The target is a DUF3168 domain-containing protein from Pseudomonadota. Its binding site lies mostly on beta strands, where leucines sit among arginines and glutamates.

Target sequence: MSAERSFHAALLAGLRAGLGAQVNAIVQGPSATAAAPYVELGELLAGDWSTKDAAGRELRSLVLIRDGSDVPDRAQALGDAAEAALSSLGPALGDWRLVSLVLIRRRLVRERPGWLVLLEHRARLLAG

Starting nanobody: QVQLVETGGGLVQAGGSLRLSCAASGNTSNIFLMGWYRQAPGKQRELVAAIFGDGYTSYADSVQGRFTISRDNAKNAVYLQMNSLTPEDTAVYFCNAIADVPGTPYVGEAYWGQGTQVTVSS

Predicted structure:
Amino acid sequence: MSAERSFHAALLAGLRAGLGAQVNAIVQGPSATAAAPYVELGELLAGDWSTKDAAGRELRSLVLIRDGSDVPDRAQALGDAAEAALSSLGPALGDWRLVSLVLIRRRLVRERPGWLVLLEHRARLLAG
Amino acid sequence: QVQLVETGGGLVQAGGSLRLSCAASGNTSNIFLMGWYRQAPGKQRELVAAIFGDGYTSYADSVQGRFTISRDNAKNAVYLQMNSLTPEDTAVYFCNAIADVPGTPYVGEAYWGQGTQVTVSS
């Protein structure tokens, strides 16, 4: 299984475990019928991060949390839960080892209607 | 304020190519993520490709190897080169930018273009 698929599967499982009772859906890519609040995972592929001795991949991931409330409080709380869930990933992800998972940025974005919490992470994985 | 203007959509036969362009104007220095989304009839909008402020690019699985996102920082423009098009690529394509809001830490603003229709005939 590729690093991308292994990481995506672990991310989805972690988010479901951490947020599944608090959101209407956690979806991989677009959903025709998801109602807010929901979590959307963008599938992102980044470049090679191989060392001399091991295959490696660097991934940039986006977790998008959408909530329809007039105030941002629930979206922010879900963002906090998502960060906690991500901090618990790994280190073993099937044939891959999660070497690092770094929050690059978190942003609260007004969407009319509602709110988006955007979480951008960088993951680095090595085979083995 | 950021304004996004899209060009390059149209009708193309299967196997053909199109190049979409998105010009950003206004306070563009705070943009940290630009991308292309698409929405086909009866489907939700999906992320197609993204380019980060540090130059990293990412693609949806369905377009990997066929589409290339690129950026011209001097022109504040983002491009989507679409090759080997199939009828499943038929959609309205939207340019998106997310920017930091000056003086408001941890808050971002999303901007969207008007959309440009891409139709791939068999």
């Amino acid at each position: 299984m590729s690093a991308e698929r292994s990481f995506h599967a672990a991310l989805l499982a972690g988010l479901r475990a951490g947020l599944g009772a608090q959101v209407n859906a956690i979806v991989q890519g677009p959903s025709a019928t998801a109602a807010a609040p929901y979590v959307e995972l963008g599938e992102l592929l980044a470049g090679d991060w191989s060392t001399k001795d091991a295959a490696g991949r660097e991934l940039r991931s986006l977790v998008l949390i959408r909530d329809g409330s007039d105030v941002p409080d629930r979206a922010q709380a879900l963002g906090d839960a998502a960060e906690a869930a991500l901090s618990s990933l790994g280190p073993a992800l099937g044939d891959w080892r999660l070497v690092s998972l770094v929050l690059i940025r978190r942003r609260l974005v007004r969407e009319r209607p509602g709110w988006l919490v955007l979480l951008e992470h960088r993951a680095r994985l090595l085979a083995g | 304020q950021v304004q996004l203007v899209e060009t390059g959509g149209g009708l193309v036969q299967a196997g053909g190519s199109l190049r979409l362009s998105c010009a950003a104007s206004g306070n563009t220095s705070n943009i940290f993520l630009m991308g292309w989304y698409r929405q086909a009839p009866g489907k939700q909008r999906e992320l197609v490709a993204a380019i980060f402020g540090d130059g990293y690019t990412s693609y949806a699985d369905s377009v990997q190897g066929r589409f290339t996102i690129s950026r011209d920082n001097a022109k504040n423009a983002v491009y989507l080169q679409m090759n080997s098009l199939t009828p499943e690529d038929t959609a309205v394509y939207f340019c998106n930018a997310i920017a930091d809001v000056p003086g408001t830490p941890y808050v971002g603003e999303a901007y969207w273009g008007q959309g440009t229709q891409v139709t791939v005939s068999s």

Every verdict on binding came from a computed assessment of a predicted structure, and nothing was measured. Substitutions were all in the binder, each judged against the current lead.

The first step put isoleucine in place of Tyr59 in CDR2, and the predicted effect was positive. Tyrosine had only grazed target Glu43 and Leu45, whereas Ile59 formed a main-chain hydrogen bond with Glu43, perhaps helped by isoleucine's preference for extended strands. This became the current lead.

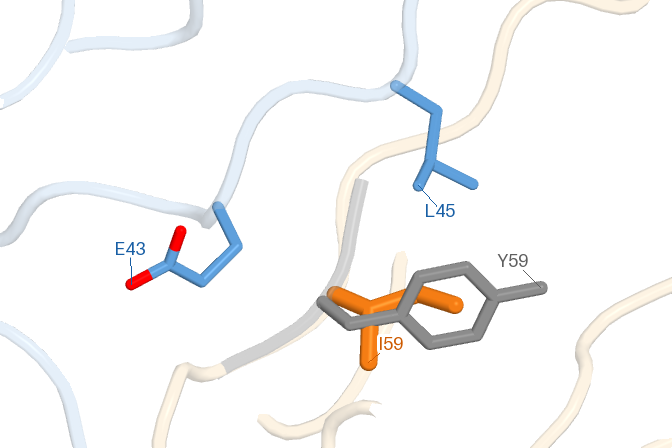
Isoleucine (orange) in place of Tyr59 (gray) beside target Glu43 and Leu45 (blue), with the old binder laid onto the new pose. Only one of the repeated predictions is pictured each time, with dashes for its possible hydrogen bonds; the discussion ignores those that don't recur across predictions.

Isoleucine in place of Val107 in CDR3 left predicted binding essentially unchanged. Light contact with target Arg107 and Leu108 became packing against Leu108, without evident benefit, so valine stayed.

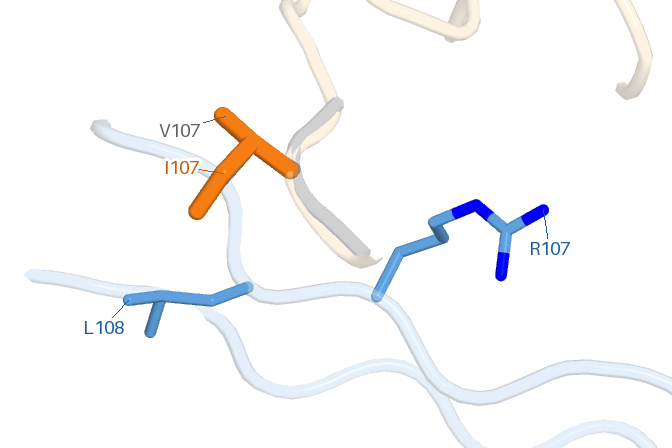
Isoleucine in place of Val107, near target Arg107 and Leu108.

With isoleucine in place of Leu33 in CDR1 and glycine in place of Ser58 in CDR2, the nanobody was predicted to bind more weakly. Packing on target Leu62 loosened at position 33, and serine's hydrogen bond to the target Glu43 backbone disappeared. Either loss could have mattered.

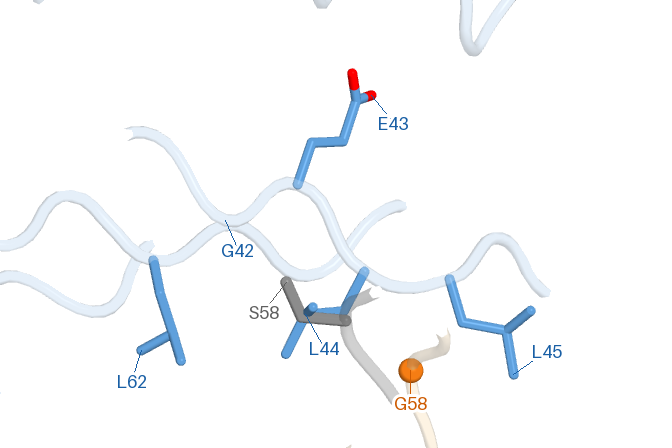
Glycine in place of Ser58, near target Glu43, Leu44 and Leu45.

Glutamine in place of Phe32 in CDR1, with valine in place of Ser58, had a strongly negative predicted effect. The pair removed a ring lying against target Arg105, Arg107 and Leu118, and the hydroxyl bonded to Glu43. No reliable pose emerged, leaving the new contacts unknown.

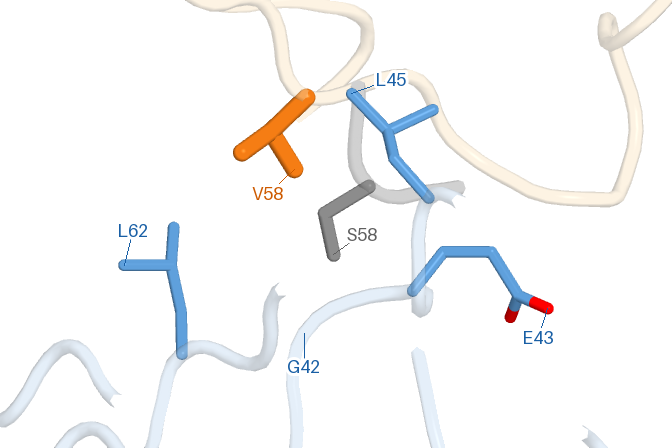
Valine in place of Ser58, near target Glu43, Leu45 and Leu62.

Serine in place of Pro105 in CDR3 made predicted binding much weaker. Proline had no stable contact, while Ser105 gained a backbone hydrogen bond to target Arg107. Elsewhere, packing on target Leu62 and framework hydrogen bonds to target Ala34 and Glu40 were lost, suggesting that proline's rigidity had helped seat this design.

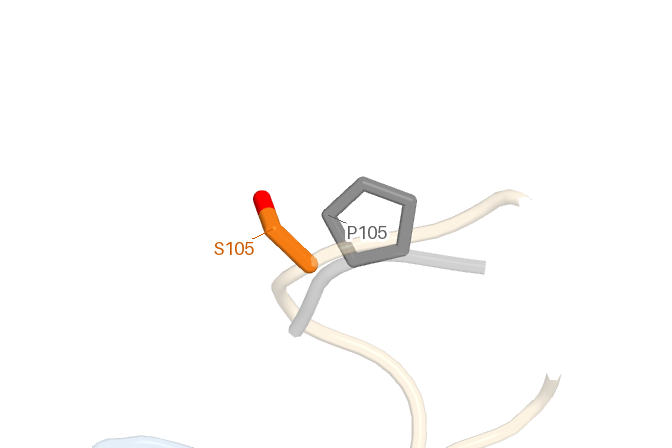
Serine in place of Pro105, with no target residue near enough to draw.

The next step combined glycine in place of Ser58 with tyrosine in place of Ile98 in CDR3, and the result was predicted to bind more tightly. Tyrosine rested against target Val109, Leu116 and Leu118, which isoleucine had scarcely reached. Covering this hydrophobic patch may have outweighed lost hydrogen bonds to target Glu40, Glu43 and Arg66, though neither substitution was tested alone. Both were kept.

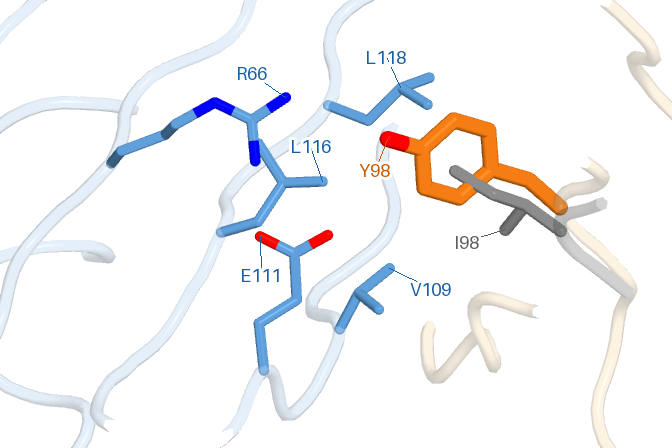
Tyrosine in place of Ile98, near target Val109, Leu116 and Leu118.

For valine in place of Leu33 and phenylalanine in place of Ile59, the predicted effect was negative. The shorter valine lost contact with target Leu62, a plausible cause, while phenylalanine, like the isoleucine before it, merely brushed the strand around target Glu43 and Leu45.

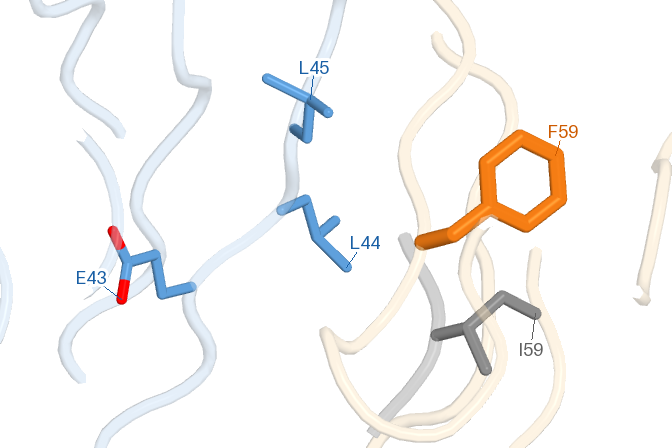
Phenylalanine in place of Ile59, near target Glu43, Leu44 and Leu45.

A variant with glutamate in place of Phe32 and isoleucine in place of Gly58 was predicted to bind far more weakly. It could not be placed with confidence. Glutamate's charge may have been a poor exchange for ring packing on target Arg105, Arg107 and Leu118, or isoleucine may have crowded the strand beside Gly58.

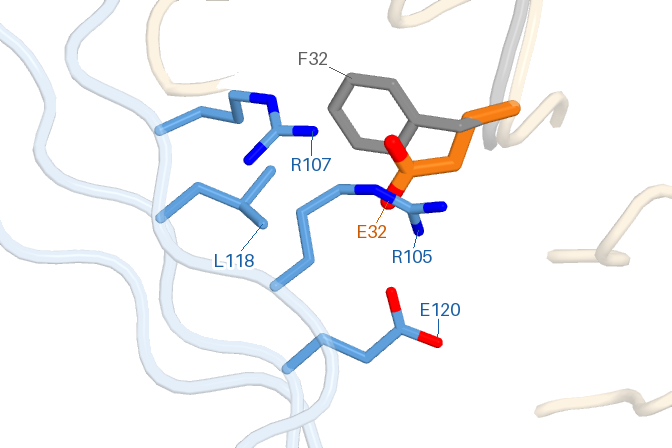
Glutamate in place of Phe32, laid onto the earlier pose near target Arg105, Arg107 and Leu118.

Tyrosine in place of Phe52 in CDR2 and phenylalanine in place of Val107 sharply weakened predicted binding. Tyr52 kept the packing on target Arg60 and Glu120 and added Leu45, while Phe107 pressed more fully on target Leu108. However, the pose shifted and framework contacts with target Pro30, Ala34 and Tyr38 were lost, possibly the price of accommodating larger side chains.

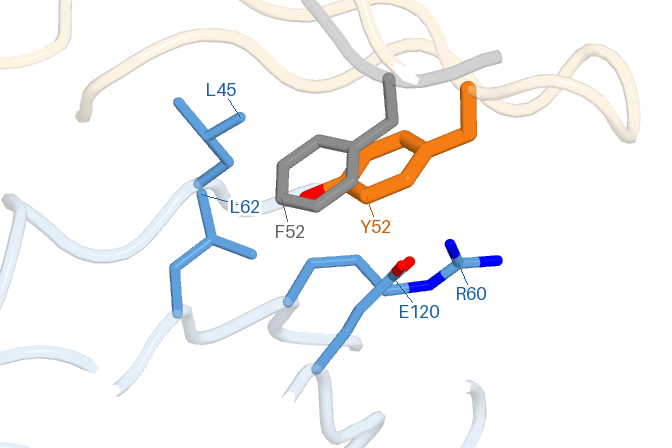
Tyrosine in place of Phe52, near target Leu45, Arg60 and Glu120.

The predicted effect of glycine in place of Ala50 in CDR2, with leucine in place of Tyr98, was strongly negative. Position 50 had no lasting contact either way. Leucine only skimmed target Leu118 where tyrosine had also covered Val109 and Leu116, so lost hydrophobic packing was a likely contributor.

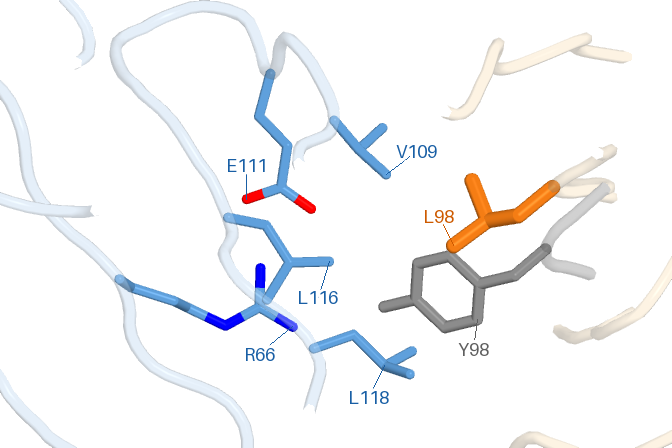
Leucine in place of Tyr98, near target Val109, Leu116 and Leu118.

Tyrosine in place of Phe52 returned alongside aspartate in place of Tyr106 in CDR3, and predicted binding was far weaker. Position 52 still lay against target Arg60 and Glu120, and position 106 kept its main-chain bond to target Leu108. Yet the pose moved again, shedding contacts with target Arg105, Ala34 and Tyr38. This cast suspicion on the added hydroxyl without isolating it.

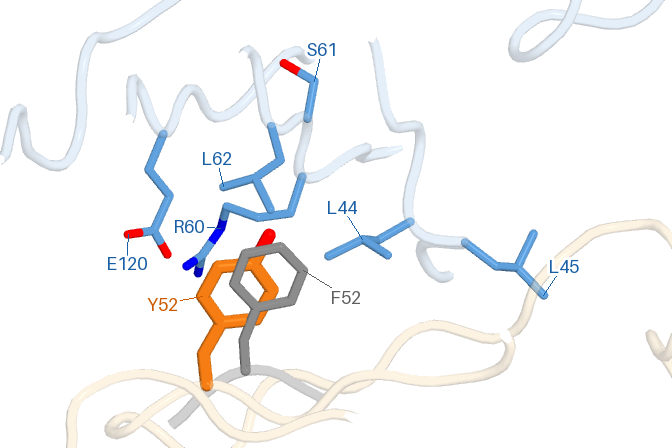
Tyrosine in place of Phe52, near target Arg60, Leu62 and Glu120.

Isoleucine in place of Leu33, together with serine in place of Pro105, had a positive predicted effect. Ile33 maintained packing on target Leu62, Ser105 came lightly against target Arg107, and binder Ile59 gained a main-chain bond with target Leu45. Both substitutions had appeared in losing steps, so their value apparently depended on the surrounding sequence. The pair entered the current lead.

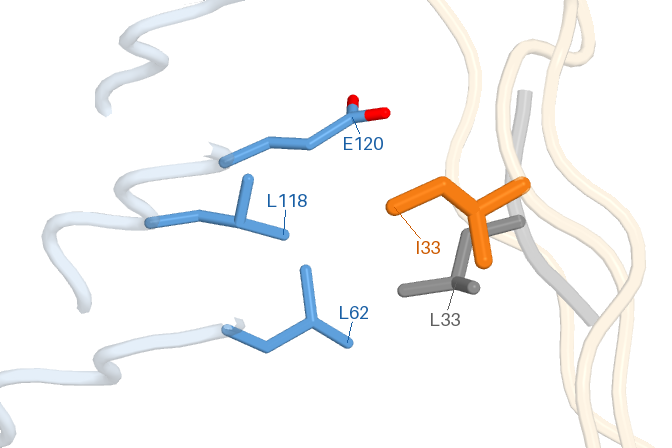
Isoleucine in place of Leu33, near target Leu62, Leu118 and Glu120.

With tyrosine in place of both Ile59 and CDR3's Asp100, the design was predicted to bind much more weakly. Position 59 lost its bond to target Leu45, and position 100 traded a salt bridge with target Arg107 for a hydrogen bond and packing. New CDR3 contacts with target Val109, Arg110 and Arg112 apparently did not offset these changes and the loss of CDR1 packing on target Leu62 and Leu118.

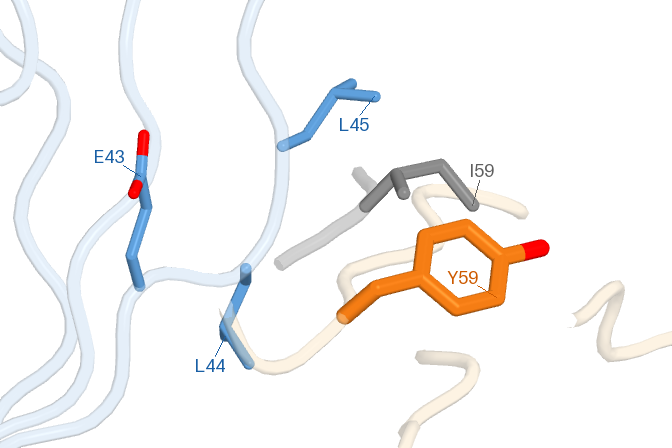
Tyrosine in place of Ile59, near target Glu43, Leu44 and Leu45.

Glycine in place of Tyr56 in CDR2 and aspartate in place of Ser105 tightened predicted binding, and both were carried forward. Glycine gave up packing on target Ala46, Glu58 and Arg60, while binder Tyr37 settled against target Pro30. Aspartate might complement the charge of target Arg107, but like serine it hardly touched that residue, so the contacts did not clearly explain the gain.

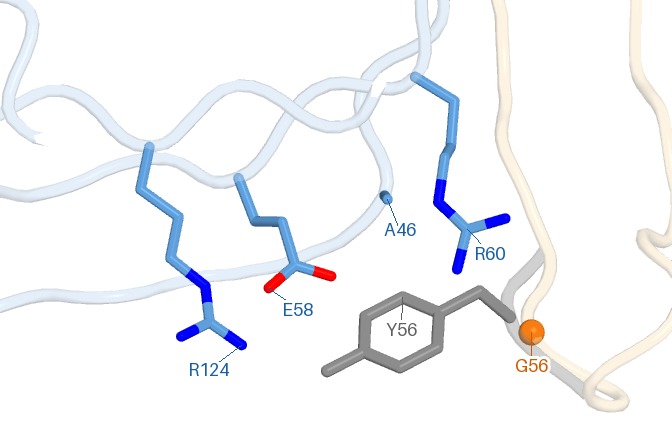
Glycine in place of Tyr56, near target Ala46, Glu58 and Arg60.

Proline in place of Tyr98 and aspartate in place of Gly108, both in CDR3, had a severely negative predicted effect. Tyrosine had lain against target Leu118 and glycine had bonded to the target Leu108 backbone, but the variant had no dependable pose. Either substitution could have distorted the loop.

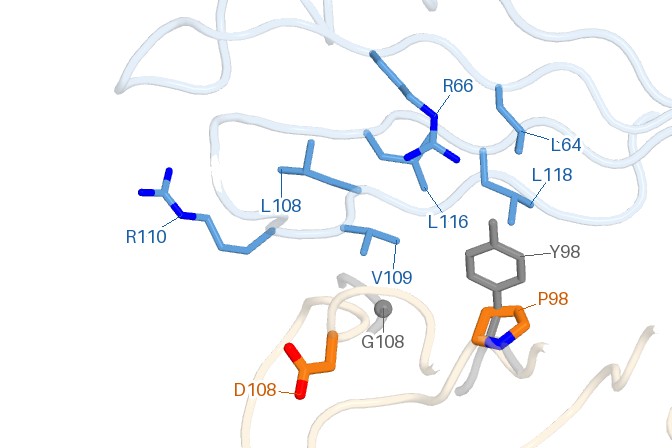
Proline in place of Tyr98 and aspartate in place of Gly108, laid onto the earlier pose near target Leu108, Val109 and Leu118.

Another step put tyrosine in place of Ala50 and glutamine in place of Asp54 in CDR2, and predicted binding fell steeply. Alanine had just reached target Leu44, whereas tyrosine met target Leu62 in a different pose. Neutral glutamine lost the salt bridge to target Arg60. Added bulk, lost charge or both may have been responsible.

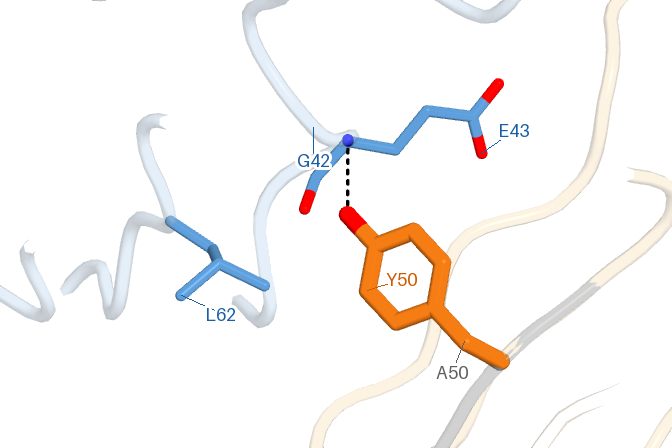
Tyrosine in place of Ala50 near target Gly42, Glu43 and Leu62, with the old binder laid onto the new pose.

With only tyrosine in place of Gly108, the nanobody was predicted to bind far more weakly. Glycine had paired with the backbone of target Leu108, and no trustworthy pose remained without it. That close approach probably left little room for a side chain, consistent with the earlier aspartate variant.

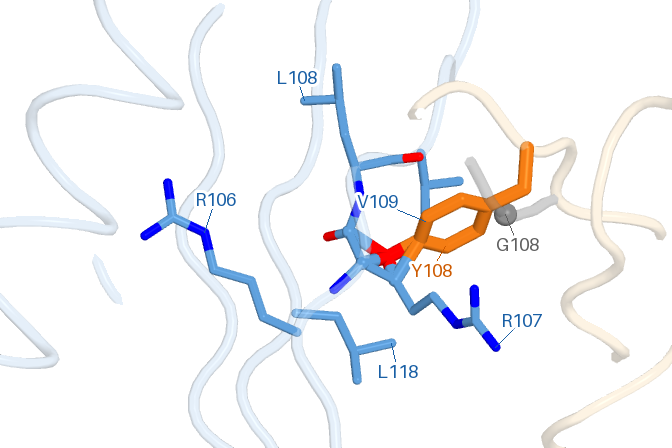
Tyrosine in place of Gly108, near target Arg107, Leu108 and Val109.

The best design overall carried Ile33, Gly56, Gly58, Ile59, Tyr98 and Asp105. It was predicted to bind far more tightly than the starting nanobody, with a confidently modelled interface.

Final sequence: QVQLVETGGGLVQAGGSLRLSCAASGNTSNIFIMGWYRQAPGKQRELVAAIFGDGGTGIADSVQGRFTISRDNAKNAVYLQMNSLTPEDTAVYFCNAYADVPGTDYVGEAYWGQGTQVTVSS

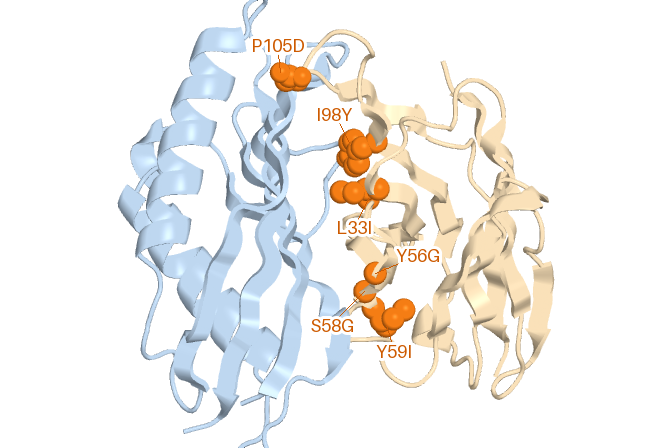
The final complex, with the target pale blue, the binder pale orange and side chains that differ from the start as orange spheres.

The predictions favor a binder that pairs with the target's backbone in two places: Ile59 with target Leu45, and Tyr106 and Gly108 with target Leu108. Isoleucine at 59 and glycine at 108 each have support from a single substitution. Paired changes, which are less conclusive, favor binder Phe32 against target Arg105, Arg107 and Leu118, Phe52 against target Arg60 and Glu120, Tyr98 against target Leu118, and an aliphatic residue at 33 long enough to reach target Leu62. They also favor keeping binder Asp54 and Asp100 for salt bridges to target Arg60 and Arg107, respectively.

The predictions argue against bulk at binder position 108 and, more tentatively, against polar residues at 32, branched ones at 58 and tyrosine at 50 or 52. Position 105 depends on context. Above all, they favor preserving the whole interface, since new local contacts repeatedly failed to compensate when the pose shifted.